The site on this DUF961 domain-containing protein from Bacilli poses a mixed chemical problem. It is built mostly from strands, with hydrophobic side chains set among acids and lysines, so a binder has to cover the greasy parts without burying charges that lack a partner. All structures and binding outcomes here are computed, and none is measured.

Target sequence: MKYKLNLNNLLSTATEPTTKFIYENGEKTEKISGYAYRLLDLEFGEPVIVVLPKLKEIPVSTYVNVVNAIGTPYKNQNGAVLMSIKADDIRKAN

Starting minibinder, 84 residues: QKSVRLSKESAENLLSILKKALEGYKAVSVDISLDDETPIFVVPRSKNLSEKNKKEIKDILEKIVSKYLDEFVILFQPNAEPLN

Modelled complex:
Amino acid sequence: MKYKLNLNNLLSTATEPTTKFIYENGEKTEKISGYAYRLLDLEFGEPVIVVLPKLKEIPVSTYVNVVNAIGTPYKNQNGAVLMSIKADDIRKAN
Amino acid sequence: QKSVRLSKESAENLLSILKKALEGYKAVSVDISLDDETPIFVVPRSKNLSEKNKKEIKDILEKIVSKYLDEFVILFQPNAEPLN
């Protein structure tokens, strides 16, 4: 099940994006699956991690909107439930 | 031990029960993600959803769902809309 996420007016951080790699048979390959950006949702007081298909330079301390954010819920190894968020773009908000 | 997978039909019936139980909470919905072995109940979270109401909703869901499932998790996700 997938969810559309309306992620607007999030605060960009100075944190460099994390490169995500494709895994085959449980092993990391050298193929890149995307770039994870850490944003802050000040409305809910929570960090939000968004994966883009291509590396993009996002100005620090800038409010941004996430374009076409799609989330997939999953349970991690520790039993915590998380939302895996992929998007087309991150753009400066007004 | 192996988990009993929740059928699509049983999930729809459970959702109907949950939606009725939650109709007293304005702008609250619930959905079930069955992609994982463990059913994940997704509740969209608005800014107006207080911590008190979040706890009440969680308690209602756990009470009802525990009658049908031994294992499940609840996710409160800001600004989520299901895609079908």

Each variant is built on the working design, meaning the best so far, and compared with it. Target residues are labelled as such, and all others are the binder's.

## Variant 1: S33F, Q77L, N79Q, A80V

With S33F, Q77L, N79Q and A80V, predicted association seems to deteriorate. Three strand positions become more hydrophobic and a loop amide lengthens, but neither this variant nor the start docks reliably, so contacts offer no explanation.

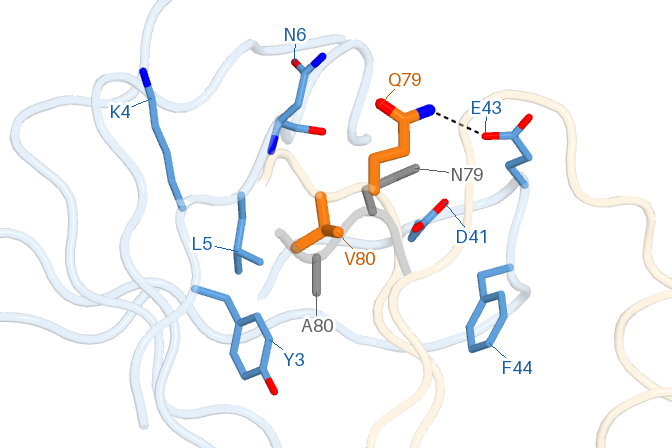
N79Q and A80V near target Y3, N6 and F44, with old side chains gray, new ones orange and target residues blue. Each close-up shows one of several predicted models, with close polar atoms joined by dashes; the text goes by what most predictions agree on, which may be fewer bonds.

## Variant 2: N79S

As a result of N79S, predicted affinity decreases. This loop residue trades an amide for a shorter hydroxyl side chain, with the binder's placement still uncertain.

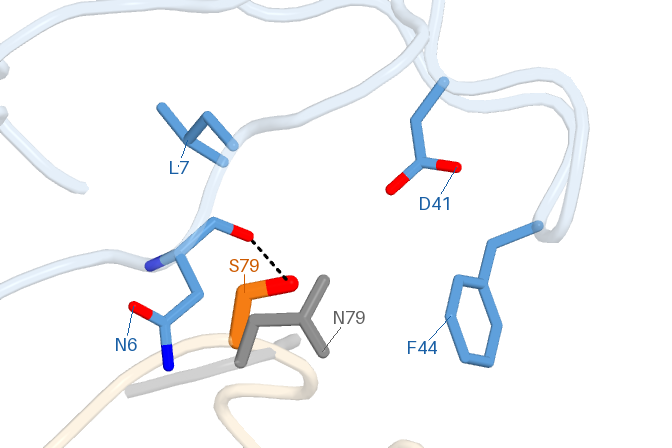
N79S with target N6, L7, D41 and F44.

## Variant 3: D35I

Here's what D35I does: it lowers computed affinity. Making this loop acid hydrophobic yields no dependable complex to interpret, and the start remains the working design.

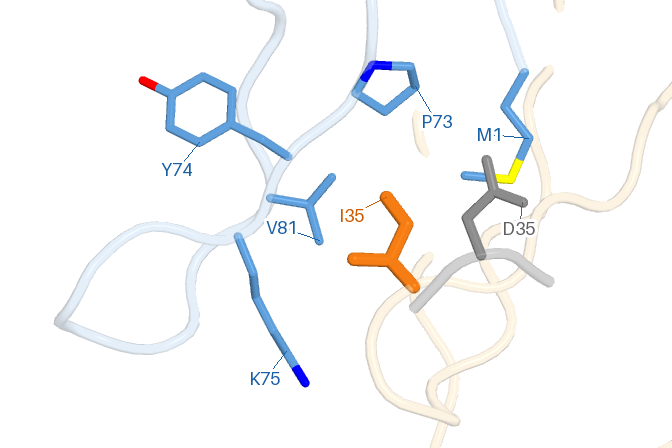
D35I near target M1, P73 and K75, with the old binder overlaid on the new pose.

## Variant 4: K47E

In this binder, K47E boosts predicted binding and is kept. The binder now has a defined placement, yet loop residue E47 only grazes target F44, which hardly explains why reversing the charge helps.

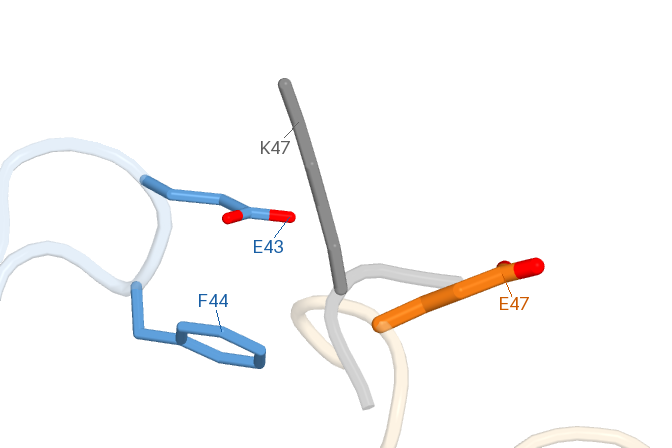
K47E beside target E43 and F44.

## Variant 5: D35N, D36R, L75I, P78L

Together, D35N, D36R, L75I and P78L render the modelled binder far less sticky. Beforehand, loop residues D35 and D36 hydrogen-bond to the backbone of target M1 and K75, respectively. In strand 3, L75 rests on target V81 and M83, and P78 on target F44. Afterwards the docking is uncertain, and no single substitution can be blamed.

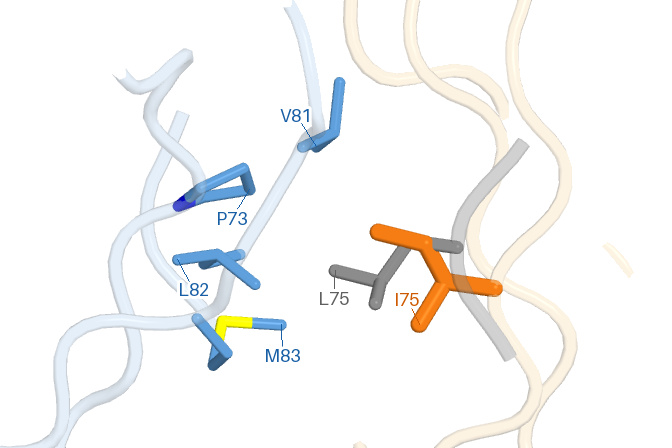
L75I with target P73, V81, L82 and M83.

## Variant 6: N48P

With N48P, predicted association seems to improve. N48 has no lasting partner, whereas P48 lies against target E43 and F44. Proline probably offers the aromatic ring a nonpolar surface and may also stiffen the loop. It carries forward.

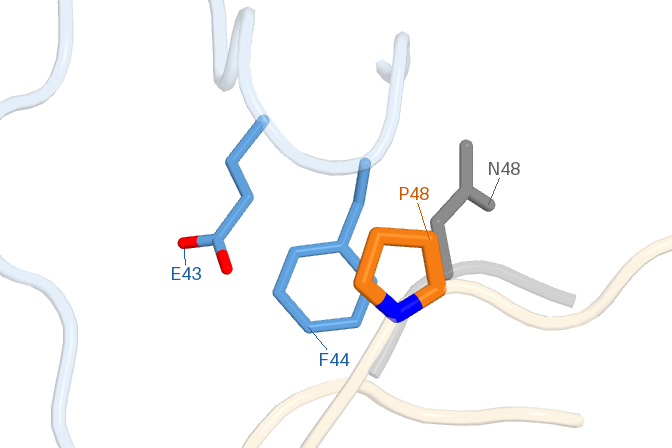
N48P beside target E43 and F44.

## Variant 7: E47K, D70V, E81T, L83I

After E47K, D70V, E81T and L83I, computed affinity increases, and all four are kept. The restored K47 still brushes target F44, and position 70 stays out of steady contact. T81 in strand 4 and I83 just beyond it retain backbone hydrogen bonds to target K4 and K2, respectively. Like leucine, I83 nestles against target K2, Y3, K4 and I70. These unchanged contacts leave the gain unexplained.

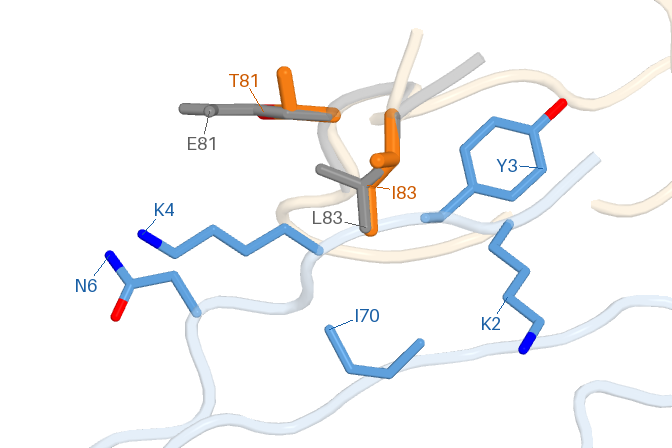
L83I and E81T with target K2, Y3, K4 and I70.

## Variant 8: V73D

V73D leaves predicted affinity about unchanged and is not adopted. This strand 3 position keeps touching target V81 and gains packing and a salt bridge with target K75, while T38 loses that lysine. The exchange, or the cost of desolvating aspartate, may cancel the benefit.

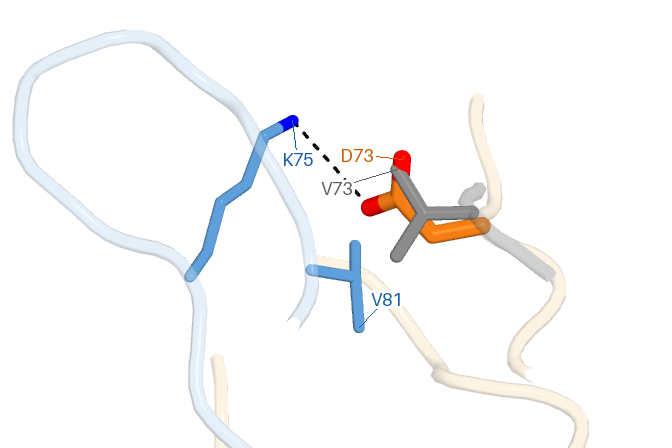
V73D with target K75 and V81.

## Variant 9: D36G, I40Q, V42A, I83V

In this binder, D36G, I40Q, V42A and I83V sharply reduce predicted binding. In the working design's strand 2, I40 covers target P73, Y74 and V81, and V42 meets target Y3 and P73. The variant has no reliable placement. Thinning the hydrophobic surface here and at position 83 is a plausible cause, though glycine also replaces D36, which bonds to the target K75 backbone.

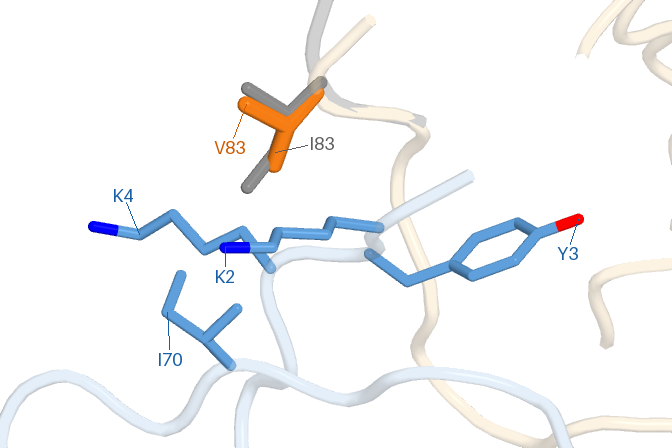
I83V with target K2, Y3, K4 and I70.

## Variant 10: R45Y, V73D

R45Y and V73D render the binder stickier in the prediction, and both stay. In strand 2, Y45 keeps arginine's contact with target F44 but gives up its salt bridge to target E46, which K54 now pairs with. D73 again bridges to target K75 as T38 lets go, and L75 gains target P73 and L82. Since V73D alone is neutral, the tyrosine probably matters, by itself or with the aspartate.

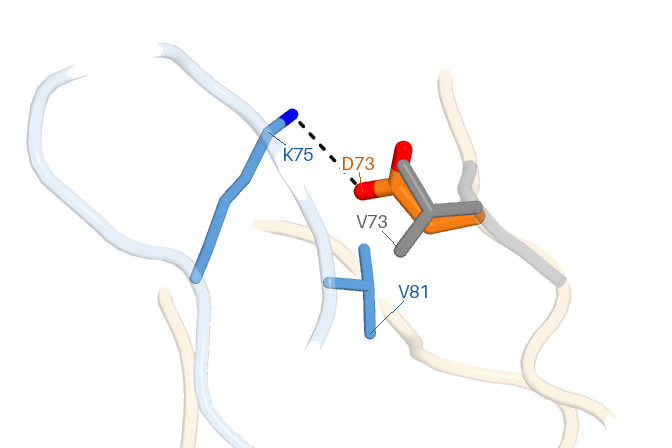
V73D in this variant, beside target K75 and V81.

## Variant 11: S46V, A80I

With S46V and A80I, modelled association seems to deteriorate. Loop position 46 skims target F44 either way, while I80 in strand 4 reaches target L5 as well as Y3. N79 shifts its packing from target N6 to L7, and both N79 and T81 gain hydrogen bonds. However, P82 leaves target Y3, and I83 loses its backbone bond to target K2. The added bulk may disturb the strand pairing.

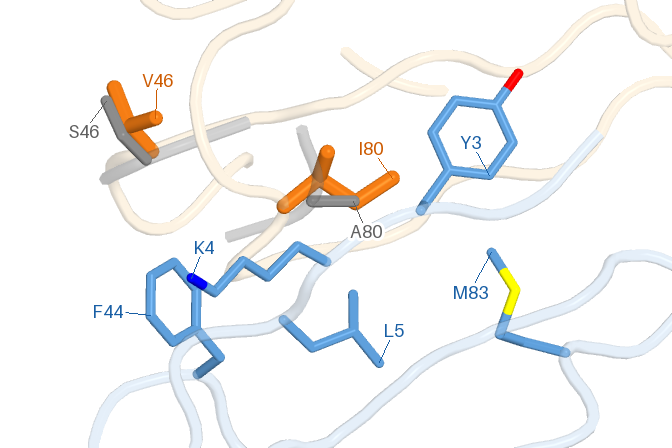
A80I and S46V with target Y3, L5 and F44.

## Variant 12: P44M, P78F

As a result of P44M and P78F, predicted affinity increases, and both join the working design. In strand 2, M44 reaches target Y3 where proline has no stable contact, although A80 loses that ring. P78 meets only target F44, whereas F78 also spans target L7, D41, E46 and V48. Y45 and N79 add hydrogen bonds to target E46 and the target N6 backbone, respectively, and Q77 gains target L5. The larger side chains likely fill open space, but their contributions cannot be separated.

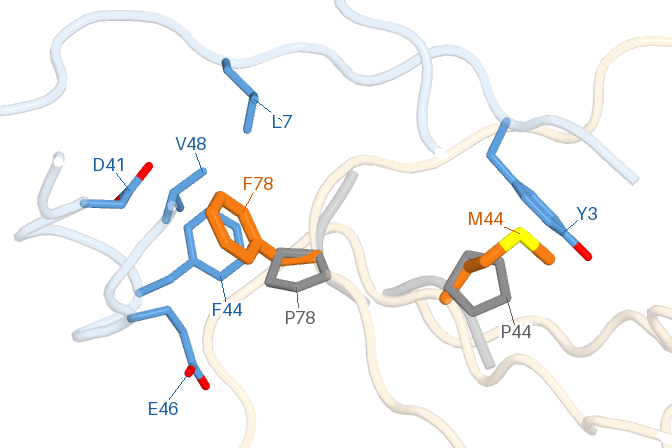
P78F and P44M with target Y3, L7, F44 and V48.

## Variant 13: I83M

Here's what I83M does: it keeps expected affinity roughly level. Methionine preserves the backbone bond to target K2 and the same packing partners, though D73 loses its packing on target K75. The position appears to tolerate similarly sized hydrophobic residues. I83 stays.

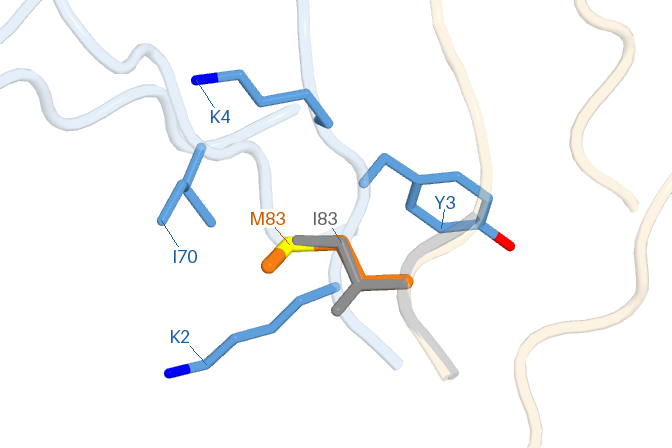
I83M with target K2, Y3, K4 and I70.

## Variant 14: K54A

In this binder, K54A does not appreciably alter predicted binding. Alanine removes the salt bridge from helix 2 to target E46, suggesting that the pair adds little, perhaps because water competes for both charges. The working design keeps K54.

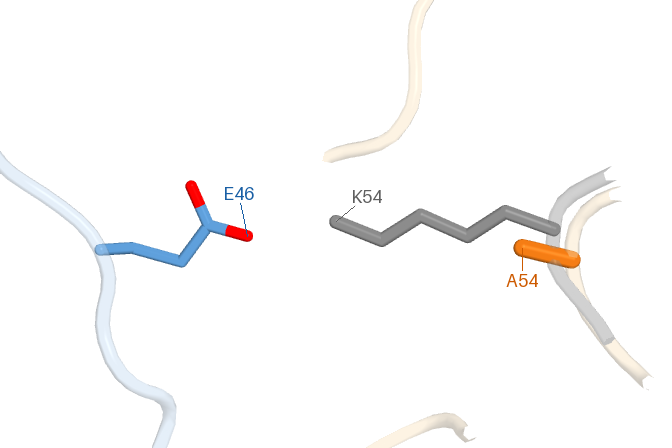
K54A beside target E46.

## Variant 15: S33R, V42M, L75V, P82A

S33R, V42M, L75V and P82A, all in strands, make the modelled binder much less sticky. R33 and M42 gain target P73, and A82 still meets target Y3. The shorter V75 keeps target V81 but loses target P73, L82 and M83, while D31, I40 and D73 also shed packing. A gap at position 75 is one plausible cause, though it is not tested alone.

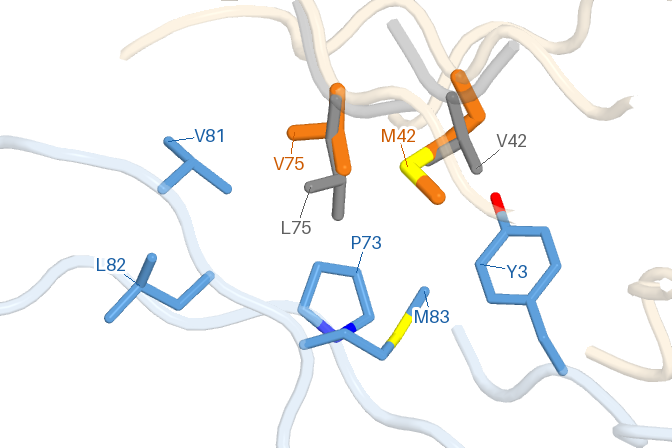
L75V and V42M with target Y3, P73, V81 and M83.

## Variant 16: D31N

With D31N, predicted association seems to hold. Acid and amide both pack against target Y3 and hydrogen-bond to it, so this strand 1 position apparently needs no charge. A80 regains target Y3 while S33 loses target M1. D31 stays.

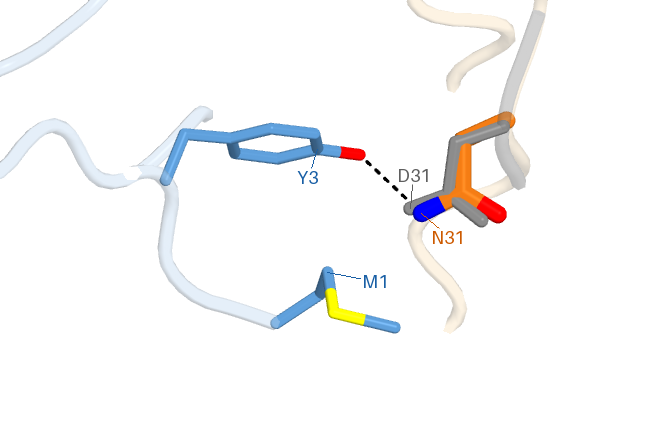
D31N with target M1 and Y3.

## Variant 17: D36S, P48D, F78A, N79D

After D36S, P48D, F78A and N79D, computed affinity falls steeply. S36 gives up only glancing contacts, but D48 loses proline's packing on target E43 and F44, and A78 retains only target F44. D79 keeps its backbone pairing with target N6, yet loses the additional hydrogen bond there and sits near the like-charged target E43. Lost packing and repulsion probably combine.

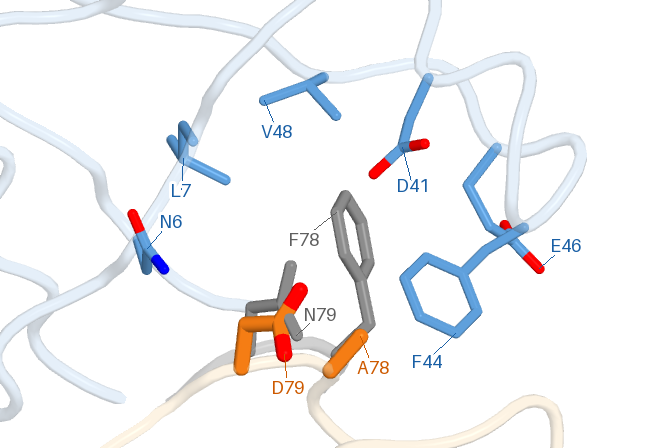
N79D and F78A with target N6, L7, D41 and F44.

## What the target wants

The best design is variant 12, predicted to bind far better than the start. It carries P44M, R45Y, N48P, D70V, V73D, P78F, E81T and L83I.

Final sequence: QKSVRLSKESAENLLSILKKALEGYKAVSVDISLDDETPIFVVMYSKPLSEKNKKEIKDILEKIVSKYLVEFDILFQFNATPIN

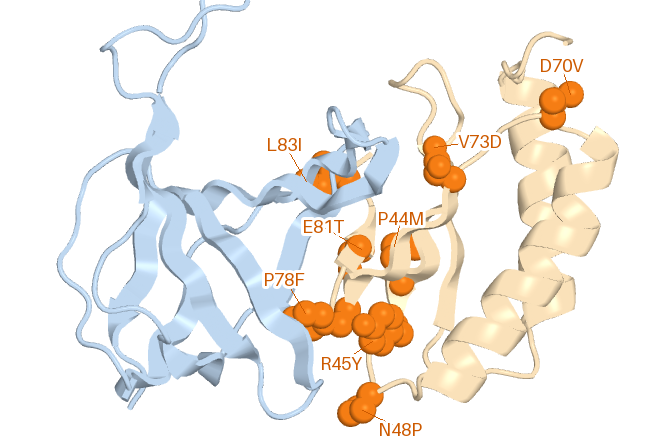
The final complex, with the target pale blue, the binder pale orange and side chains that differ from the start as orange spheres.

The predictions favor backbone pairing from binder positions 79, 81 and 83 to target N6, K4 and K2, with a sizeable hydrophobic residue at 83. Around target F44 they favor rings, namely Y45, P48 and F78, alongside a neutral N79. Target Y3 is covered by nonpolar V42, M44 and P82, with a hydrogen-bonding acid or amide at 31. I40 and L75 supply aliphatic bulk over target P73 and V81. Many of these preferences are inferred from grouped substitutions.

The predictions argue against shrinking these nonpolar residues or making them polar, adding acids near target E43, and adding bulk that disturbs the paired strand. Adding or removing a salt bridge through a single substitution barely moves modelled affinity, so packing and backbone pairing appear to come first.